# Changing a minibinder against a Mycoplasmoides thioredoxin domain

The binder covers a largely nonpolar surface of a thioredoxin domain-containing protein from Mycoplasmoides. The patch combines a tryptophan, a cysteine and neighbouring prolines with a stretch of exposed backbone. Structures and outcomes here are all computed, so every gain or loss of binding is a prediction, not a measurement.

Target sequence: MKSYITVETAAQFKKLLETEKFLIVDYFATWCPPCKMFSNTLDTVIVNDSLSNSIQIVKVNVDDLTDIASQQGVHTLPTVAFYHQGKEVHRFFGFKPIAAFLEETKHAFGESAIK

Starting minibinder, 88 residues: MEELVEAFRKVGVEEEVIEEAIELLEEVLSKKGRFVAFLVFEKEDGRKGINVYVPPGEDAEEIEERWERIMEEHLGWELAEDFKLKIV

Predicted structure:
């Protein structure tokens, strides 16, 4: 079971894109109510060990890493983006409960993404 | 902002209302480092609404008042309550 990583620096984010085969990025802000709701979805997914071990989840606070969020085209929160070998392959917007999030993850990474 | 346009369309908001609402939110987003959040919700009677959240700022109260005016003028005061812009 992998925990999520809260990204602290731009260099760390770039390294995660380079090293992780499958990366899910949750772009959030602490003032954002639907972001807090989605954080609960991610917590449940981690506790339930629902995702393939090859997937790393990271969180980017857009107020701390504003240039990264802007460079990645983030305008609305939450935005959840899916990267395969450093290339974005899918994104969705807004709060989603666990079943919907798992469907988005299967869409992005295939059926093997879910245990 | 296509994601918010689609959310409004799915809830049944008319295109003219969407255009005015999005134009206003683009003013918020035109400043560097600005983001908005939104939540689609469903009421007990099955009707859906959308709350938009903006961070505090110099113009936030003016934007909130303009948003309220757009919604009330197009939807009427009752339905406008389902489409609030909130300063967080």
């Amino acid at each position: 079971m992998k925990s999520y990583i809260t990204v602290e620096t731009a260099a760390q984010f770039k390294k995660l894109l380079e090293t992780e085969k499958f990366l899910i990025v949750d772009y959030f802000a602490t003032w954002c109510p639907p972001c807090k709701m989605f954080s609960n979805t991610l917590d449940t997914v981690i506790v339930n060990d629902s995702l393939s071990n090859s997937i790393q989840i990271v969180k980017v606070n857009v107020d701390d890493l504003t240039d990264i969020a802007s460079q990645q085209g983030v305008h609305t929160l939450p935005t959840v983006a899916f990267y395969h070998q450093g290339k974005e392959v899918h994104r969705f917007f807004g709060f989603k409960p666990i079943a919907a999030f798992l469907e988005e993850t299967k869409h992005a990474f295939g059926e093997s993404a879910i245990k | 902002m296509e994601e918010l346009v689609e959310a409004f369309r799915k809830v049944g908001v008319e295109e003219e209302v969407i255009e005015e609402a999005i134009e206003l939110l683009e003013e918020v987003l035109s400043k560097k480092g600005r983001f908005v959040a939104f939540l689609v919700f469903e009421k007990e009677d099955g009707r859906k609404g959308i709350n938009v959240y903006v961070p505090p700022g110099e113009d936030a109260e003016e934007i909130e008042e303009r948003w309220e005016r757009i919604m009330e003028e197009h939807l009427g005061w009752e339905l406008a309550e389902d489409f609030k812009l909130k300063i967080v």

Target residues are always identified as such below; all others belong to the binder. F35, in a loop, nestles among target V62, T66, A69, V74, H75 and L77. V36 and F38 form backbone hydrogen bonds with the target, and A37 lies between them. Each trial is compared with the working design, the best so far, which is initially the starting sequence.

## The central loop and the entry to the first strand

Trial 1. What happens with A37P in the first strand and V88F at the C-terminus?

Result: The design is far less likely to bind, by the model, and no reliable binding arrangement emerges. A37 normally fits against target W31, C32, P34 and L77, while V88 touches target W31. Proline constrains the backbone and could distort the strand, but its effect cannot be separated from that of the bulkier F88.

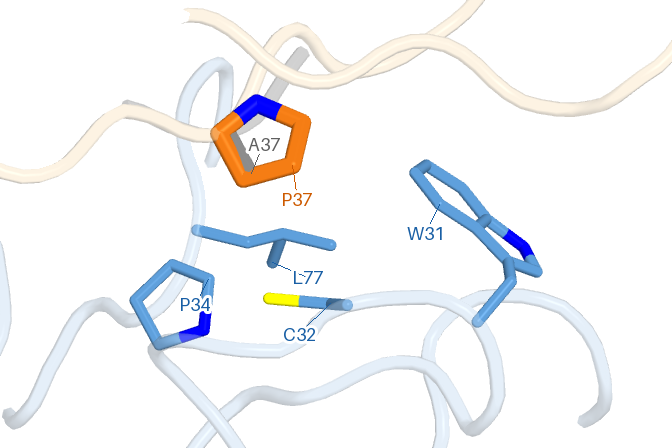
A37P beside target W31, C32, P34 and L77, with the old side chain gray, the new one orange and target residues blue. The close-ups each come from a single predicted structure, whose polar contacts are dashed; only those that persist from model to model count as bonds in the text.

Trial 2. How does the binder respond to F35L and V36A in the loop, with F38W in the strand?

Result: The modelled interaction gets much weaker. L35 keeps target V62, H75 and L77 but loses T66, A69 and V74. A36 gives up contact with target T76 and the backbone hydrogen bond to target H75. W38 reaches target G94 but loses its backbone bond to target L77. Disturbed backbone pairing may contribute to the loss.

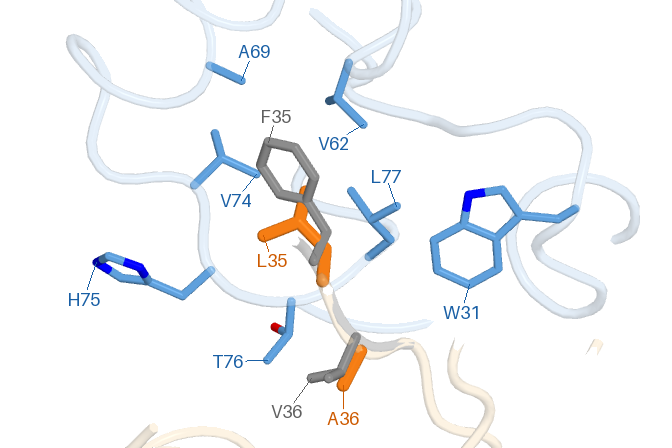
F35L and V36A with target residues including V62, V74, H75, T76 and L77.

Trial 3. What about F35Y, L39I and V88F?

Result: Together they are predicted to destabilize the complex severely. Y35 loses target T66 and A69, and I39 keeps target P34 but loses M37. Although F88 adds target P33, A37 parts from target W31 and C32, and V36 from target T76. The centre of the interface appears to loosen.

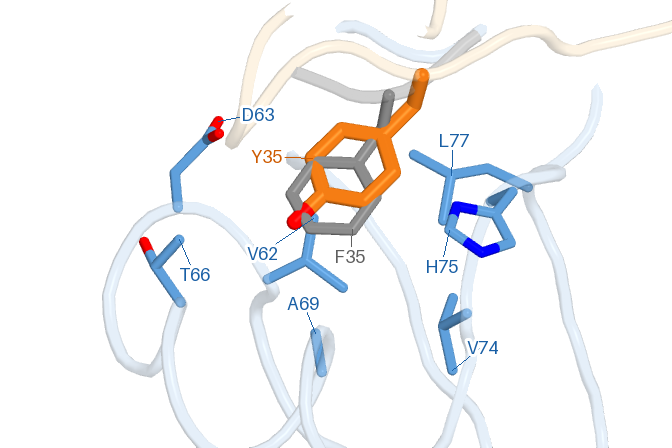
F35Y with target residues including V62, T66, A69, V74 and L77.

Trial 4. Where do V36I, A37M and the loop change P55E lead?

Result: They are expected to reduce affinity sharply, and the binder has no dependable placement. Methionine may crowd the space that alanine occupies, while glutamate puts a charge where P55 meets the ring of target W31. Isoleucine also enlarges a residue involved in backbone pairing, so the cause remains open.

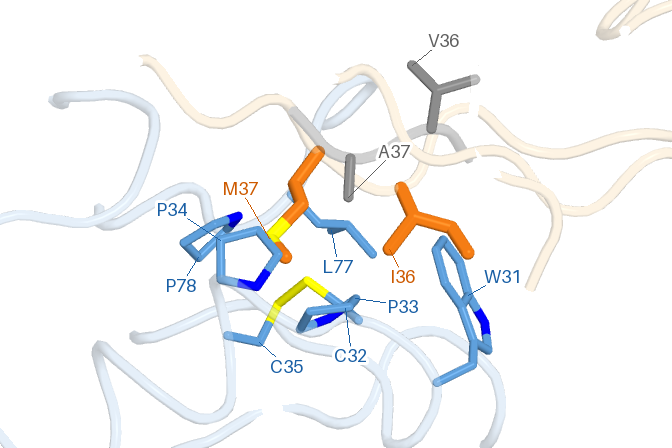
A37M and V36I laid onto the earlier design's pose, near target W31, C32, P34 and L77.

Trial 5. What follows when E3R, in the first helix, accompanies F35Y?

Result: Binding is far less likely, by the model. E3 hydrogen-bonds to target T76 and rests against target F93; arginine retains only the latter. Y35 trades target T66 for W31, and F38 loses target T76. Arginine cannot replace glutamate as a hydrogen-bond acceptor, and tyrosine's hydroxyl may suit the mostly nonpolar pocket poorly.

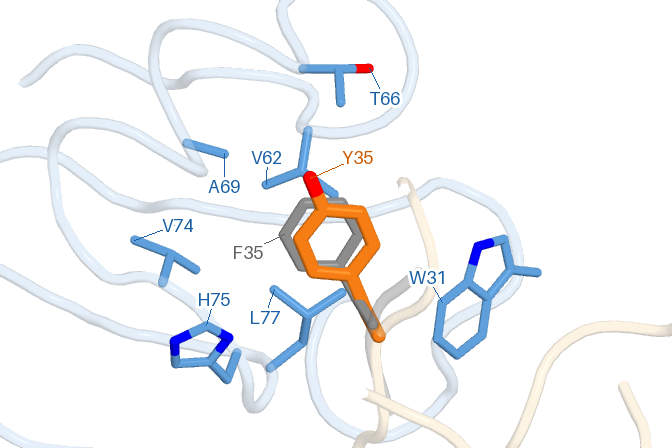
F35Y with target residues including W31, V62, T66, A69 and L77.

Trial 6. How do K32Y and F35W in the loop fare with Y53L in the second strand?

Result: The modelled interaction becomes much weaker, with no trustworthy arrangement of the pair. In the working design, K32 only grazes target D67, and Y53 lies against target P33 and P34. Tryptophan may overfill the space around F35, while leucine removes an aromatic face well suited to proline rings.

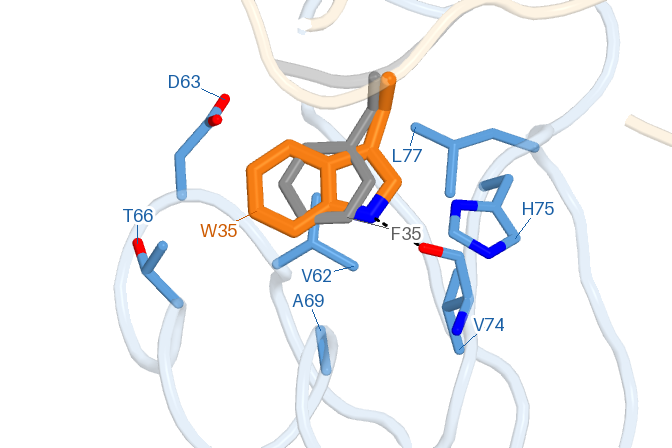
F35W with target residues including V62, T66, A69, V74 and L77.

## The first strand and the neighbouring N-terminus

Trial 7. What do F38N and Y53F do?

Result: They are predicted to destabilize the complex. N38 keeps the backbone bond to target L77 but loses contact with target T76 and F93. F53 still covers target P33 and P34, and F35 gains target W31. The loss of nonpolar surface at position 38 is the more apparent explanation, though it is not tested alone.

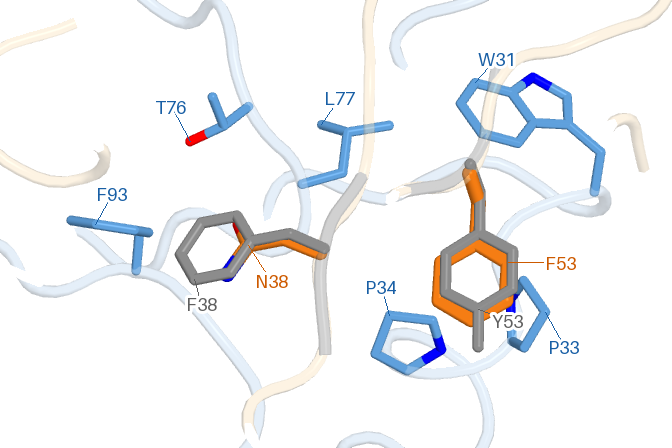
F38N and Y53F with target residues including P33, P34, T76, L77 and F93.

Trial 8. What is the effect of E3M with K32L?

Result: Affinity is expected to fall. M3 touches target F93 but loses target T76, hydrogen bond included, and L32 has no lasting target contact. P55 also leaves target W31. R34 newly touches target T66 and hydrogen-bonds to target S70, which evidently does not compensate.

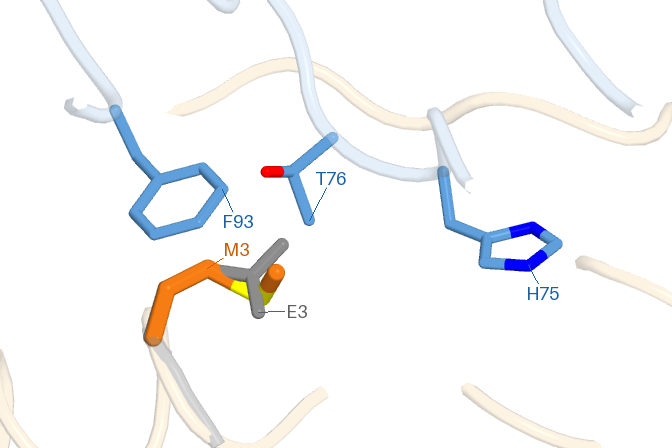
E3M beside target H75, T76 and F93.

Trial 9. And M1Q, E3R and L39F together?

Result: The modelled interaction gets far weaker. Q1 merely brushes target H75 and T76, little different from methionine. F39 keeps target P34 and M37 and adds F95, but R3 again loses target T76. A ring that reaches more of the target does not guarantee a better design.

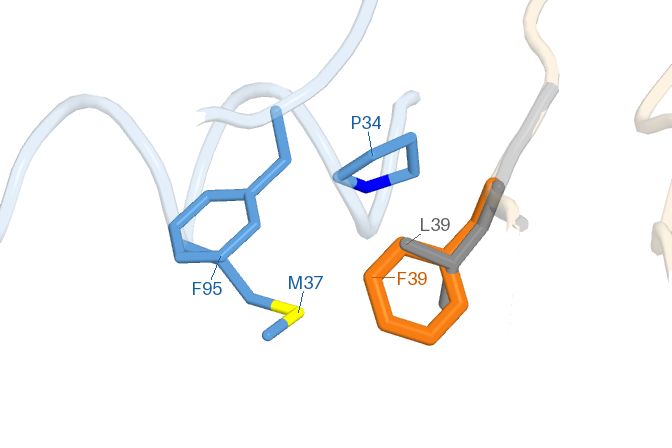
L39F beside target P34, M37 and F95.

Trial 10. What comes of combining E3K, F38L and Y53H?

Result: The model makes this design much less likely to bind. K3 loses target T76, L38 loses target F93, and H53 loses target P34. The backbone bond from position 38 survives and F35 gains target W31, but coverage thins at each changed position, which may explain the decline.

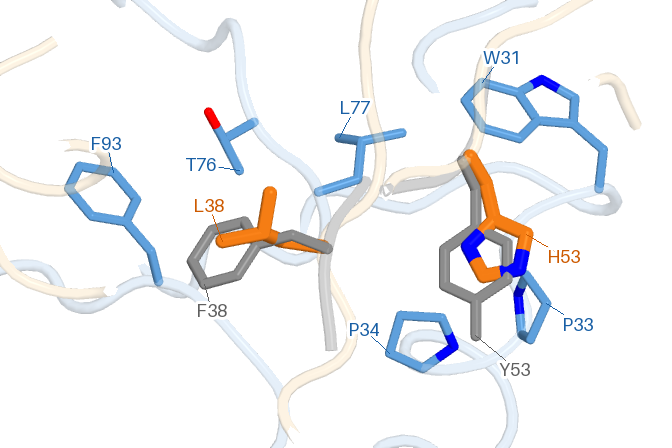
F38L and Y53H with target residues including P33, P34, T76, L77 and F93.

Trial 11. How does K32Y fare alongside F38V?

Result: The pair is expected to reduce affinity. Y32 finds no stable partner. V38 keeps all of phenylalanine's partners, though E3 no longer sits snugly against target T76, and R34 gains a hydrogen bond to target S70. The contacts explain this only partly; valine may cover the same residues less fully.

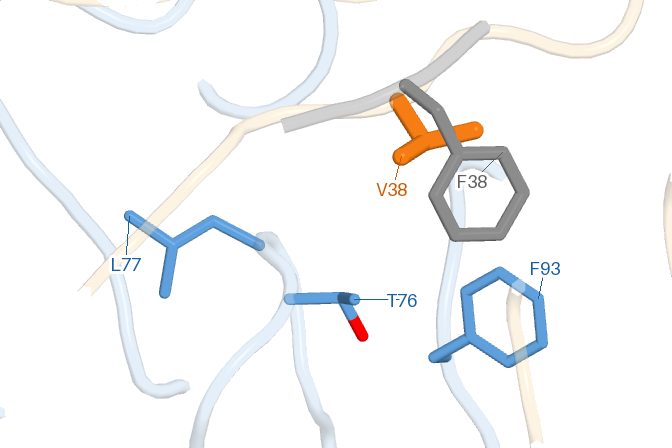
F38V beside target T76, L77 and F93.

Trial 12. What happens when E3L joins F38M?

Result: The complex is predicted to be less stable. Both new side chains touch target F93, and both lose target T76. M38 keeps its backbone bond and F35 gains target W31. Nonpolar character alone seems insufficient here: shape and hydrogen bonding around the threonine probably count too.

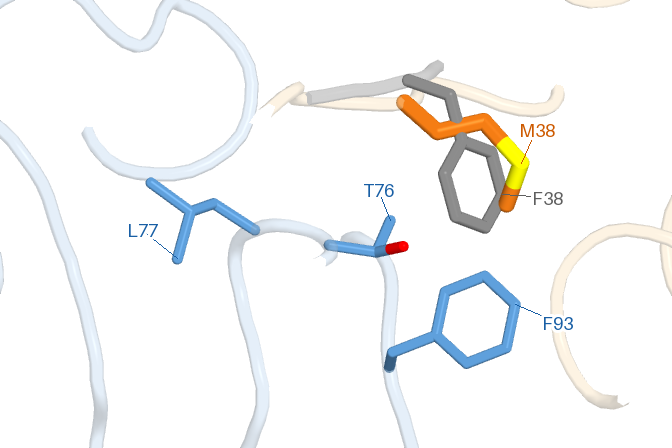
F38M beside target T76, L77 and F93.

Trial 13. What about M1N with A37V?

Result: The modelled interaction gets weaker. N1 gains a hydrogen bond to target T76, and V37 keeps alanine's partners. However, F35 loses target T66 and V36 loses target T76. Valine's extra bulk may nudge the adjoining loop away, consistent with the other replacements at position 37. The working design is still the starting sequence.

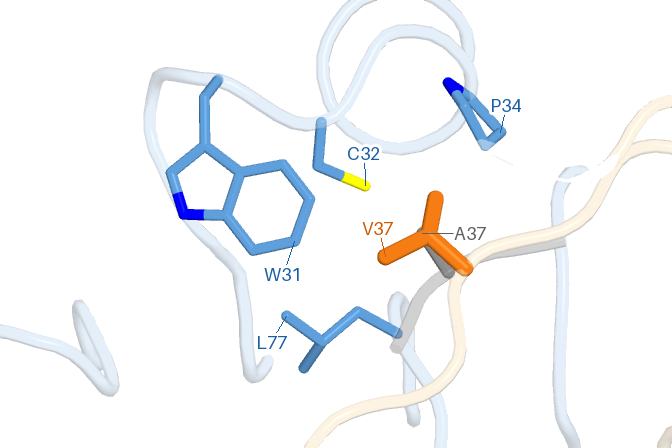
A37V beside target W31, C32, P34 and L77.

## The scaffold behind the interface and the central loop

Trial 14. What do K10E in the first helix and V54I in the second strand bring?

Result: They are predicted to stabilize the complex, and both enter the working design. Neither position has a persistent target contact before or after, although M1 now settles against target T76. Altered surface charge or fuller internal packing could help the binder hold its shape, but the contacts do not establish a cause.

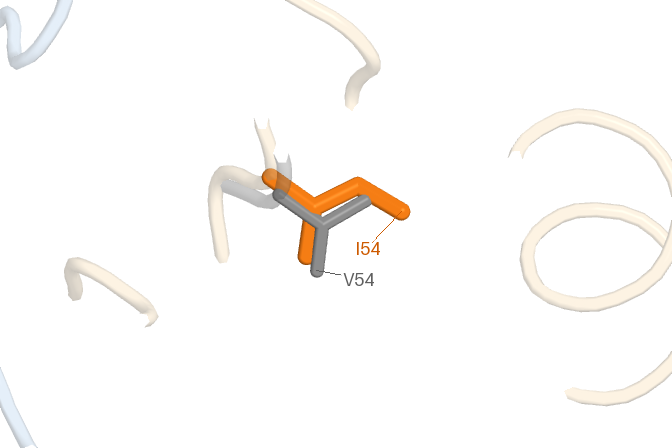
V54I, with no target residue close enough to be drawn.

Trial 15. How does the working design take F35M, A37Q and P55K?

Result: Affinity is expected to drop steeply, and no convincing complex forms in the model, so these changes are discarded. Methionine removes the ring at position 35, glutamine brings a long polar group to alanine's snug site, and lysine replaces the proline beside target W31. Any of these could disrupt the nonpolar fit.

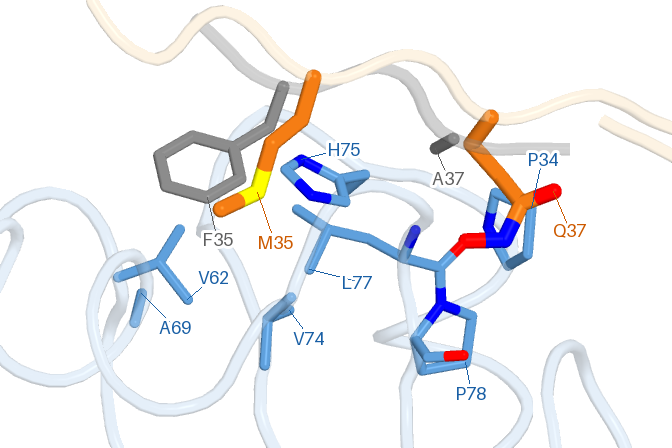
F35M and A37Q with target residues including P34, V62, V74, H75 and L77.

Trial 16. What follows from the loop changes E14P, P56K and G57F?

Result: The modelled interaction gets stronger, and all three are carried forward. None of these positions contacts the target steadily, in either form. Adding proline and replacing glycine can restrict loop motion, although P56K removes another proline. The benefit is presumably indirect and cannot be assigned to any one change.

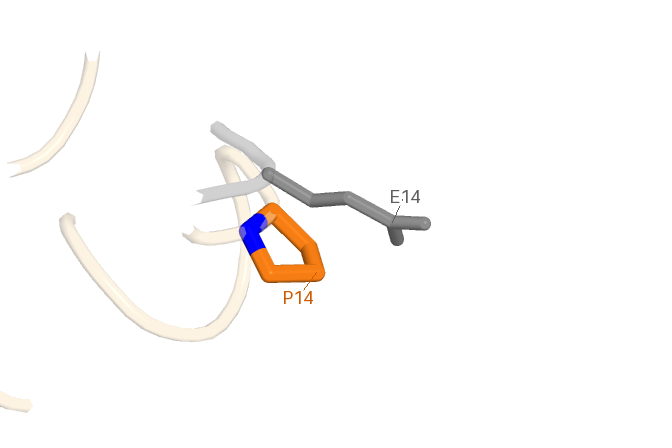
E14P, with no target residue close enough to be drawn.

Trial 17. What happens with F35L plus L29K in the second helix and W67Y in the third?

Result: Predicted affinity stays about the same, and the working design is retained. L35 loses target T66 and A69 but keeps V74, unlike in trial 2. K29 gives up a faint touch on target H75, and position 67 stays off the interface. V36 loses its backbone bond to target H75, while E3 gains a hydrogen bond to the backbone of target T76 and R34 forms a salt bridge with target D63. These gains may offset the losses, so leucine can serve at position 35 in this setting.

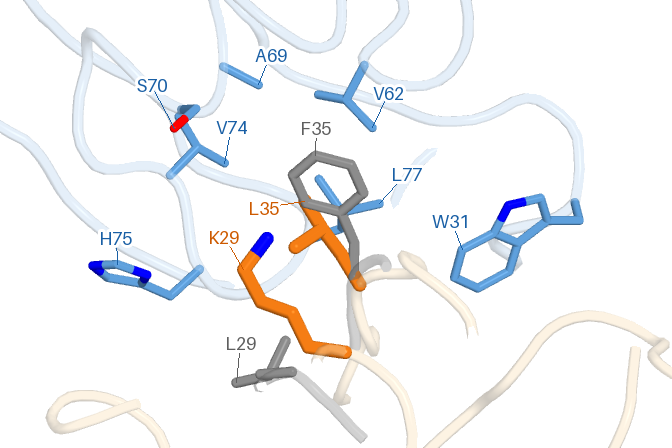
F35L and L29K with target residues including V62, A69, V74, H75 and L77.

## The whole interface

The best design comes from trial 16 and carries K10E, E14P, V54I, P56K and G57F. By the model, it is far more likely to bind than the start, and its interface is predicted with confidence.

Final sequence: MEELVEAFREVGVPEEVIEEAIELLEEVLSKKGRFVAFLVFEKEDGRKGINVYIPKFEDAEEIEERWERIMEEHLGWELAEDFKLKIV

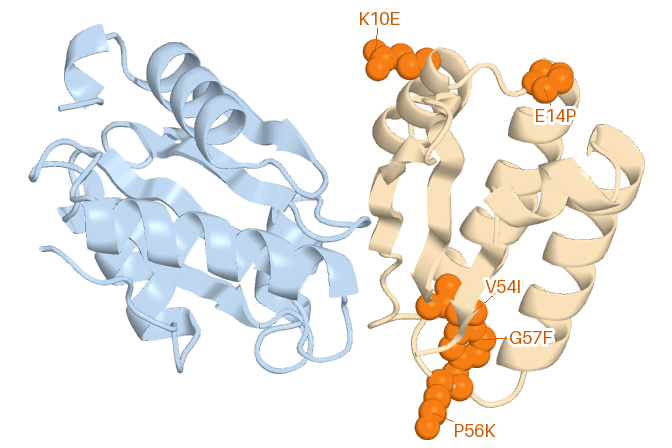
The final complex, with the target pale blue, the binder pale orange and side chains that differ from the start as orange spheres.

None of the retained changes touches the target steadily, yet the interface shifts. K32 now forms a salt bridge with target D67, M1 rests on target T76, L39 reaches target F95 and V88 reaches target P33. V36 keeps its backbone bonds but no longer leans on target T76.

What does this target want? The predictions favor backbone pairing from V36 and F38 to target H75 and L77, with a small alanine at position 37 against target W31, C32 and P34. They favor a nonpolar side chain at position 35, with phenylalanine reaching most widely and leucine tolerated in one combination. Phenylalanine at 38 and a hydrogen-bonding glutamate at 3 suit target T76 and F93. Around them, L39 and the aromatic Y53 cover the target's prolines, while P55 and V88 flank target W31.

Because every trial combines changes, the cautions are inferences. The predictions argue against proline or extra bulk at 37, tyrosine or tryptophan at 35, charge at 55, and replacements at 3 or 38 that loosen the hold on target T76. They favor preserving this contact surface and refining the scaffold behind it.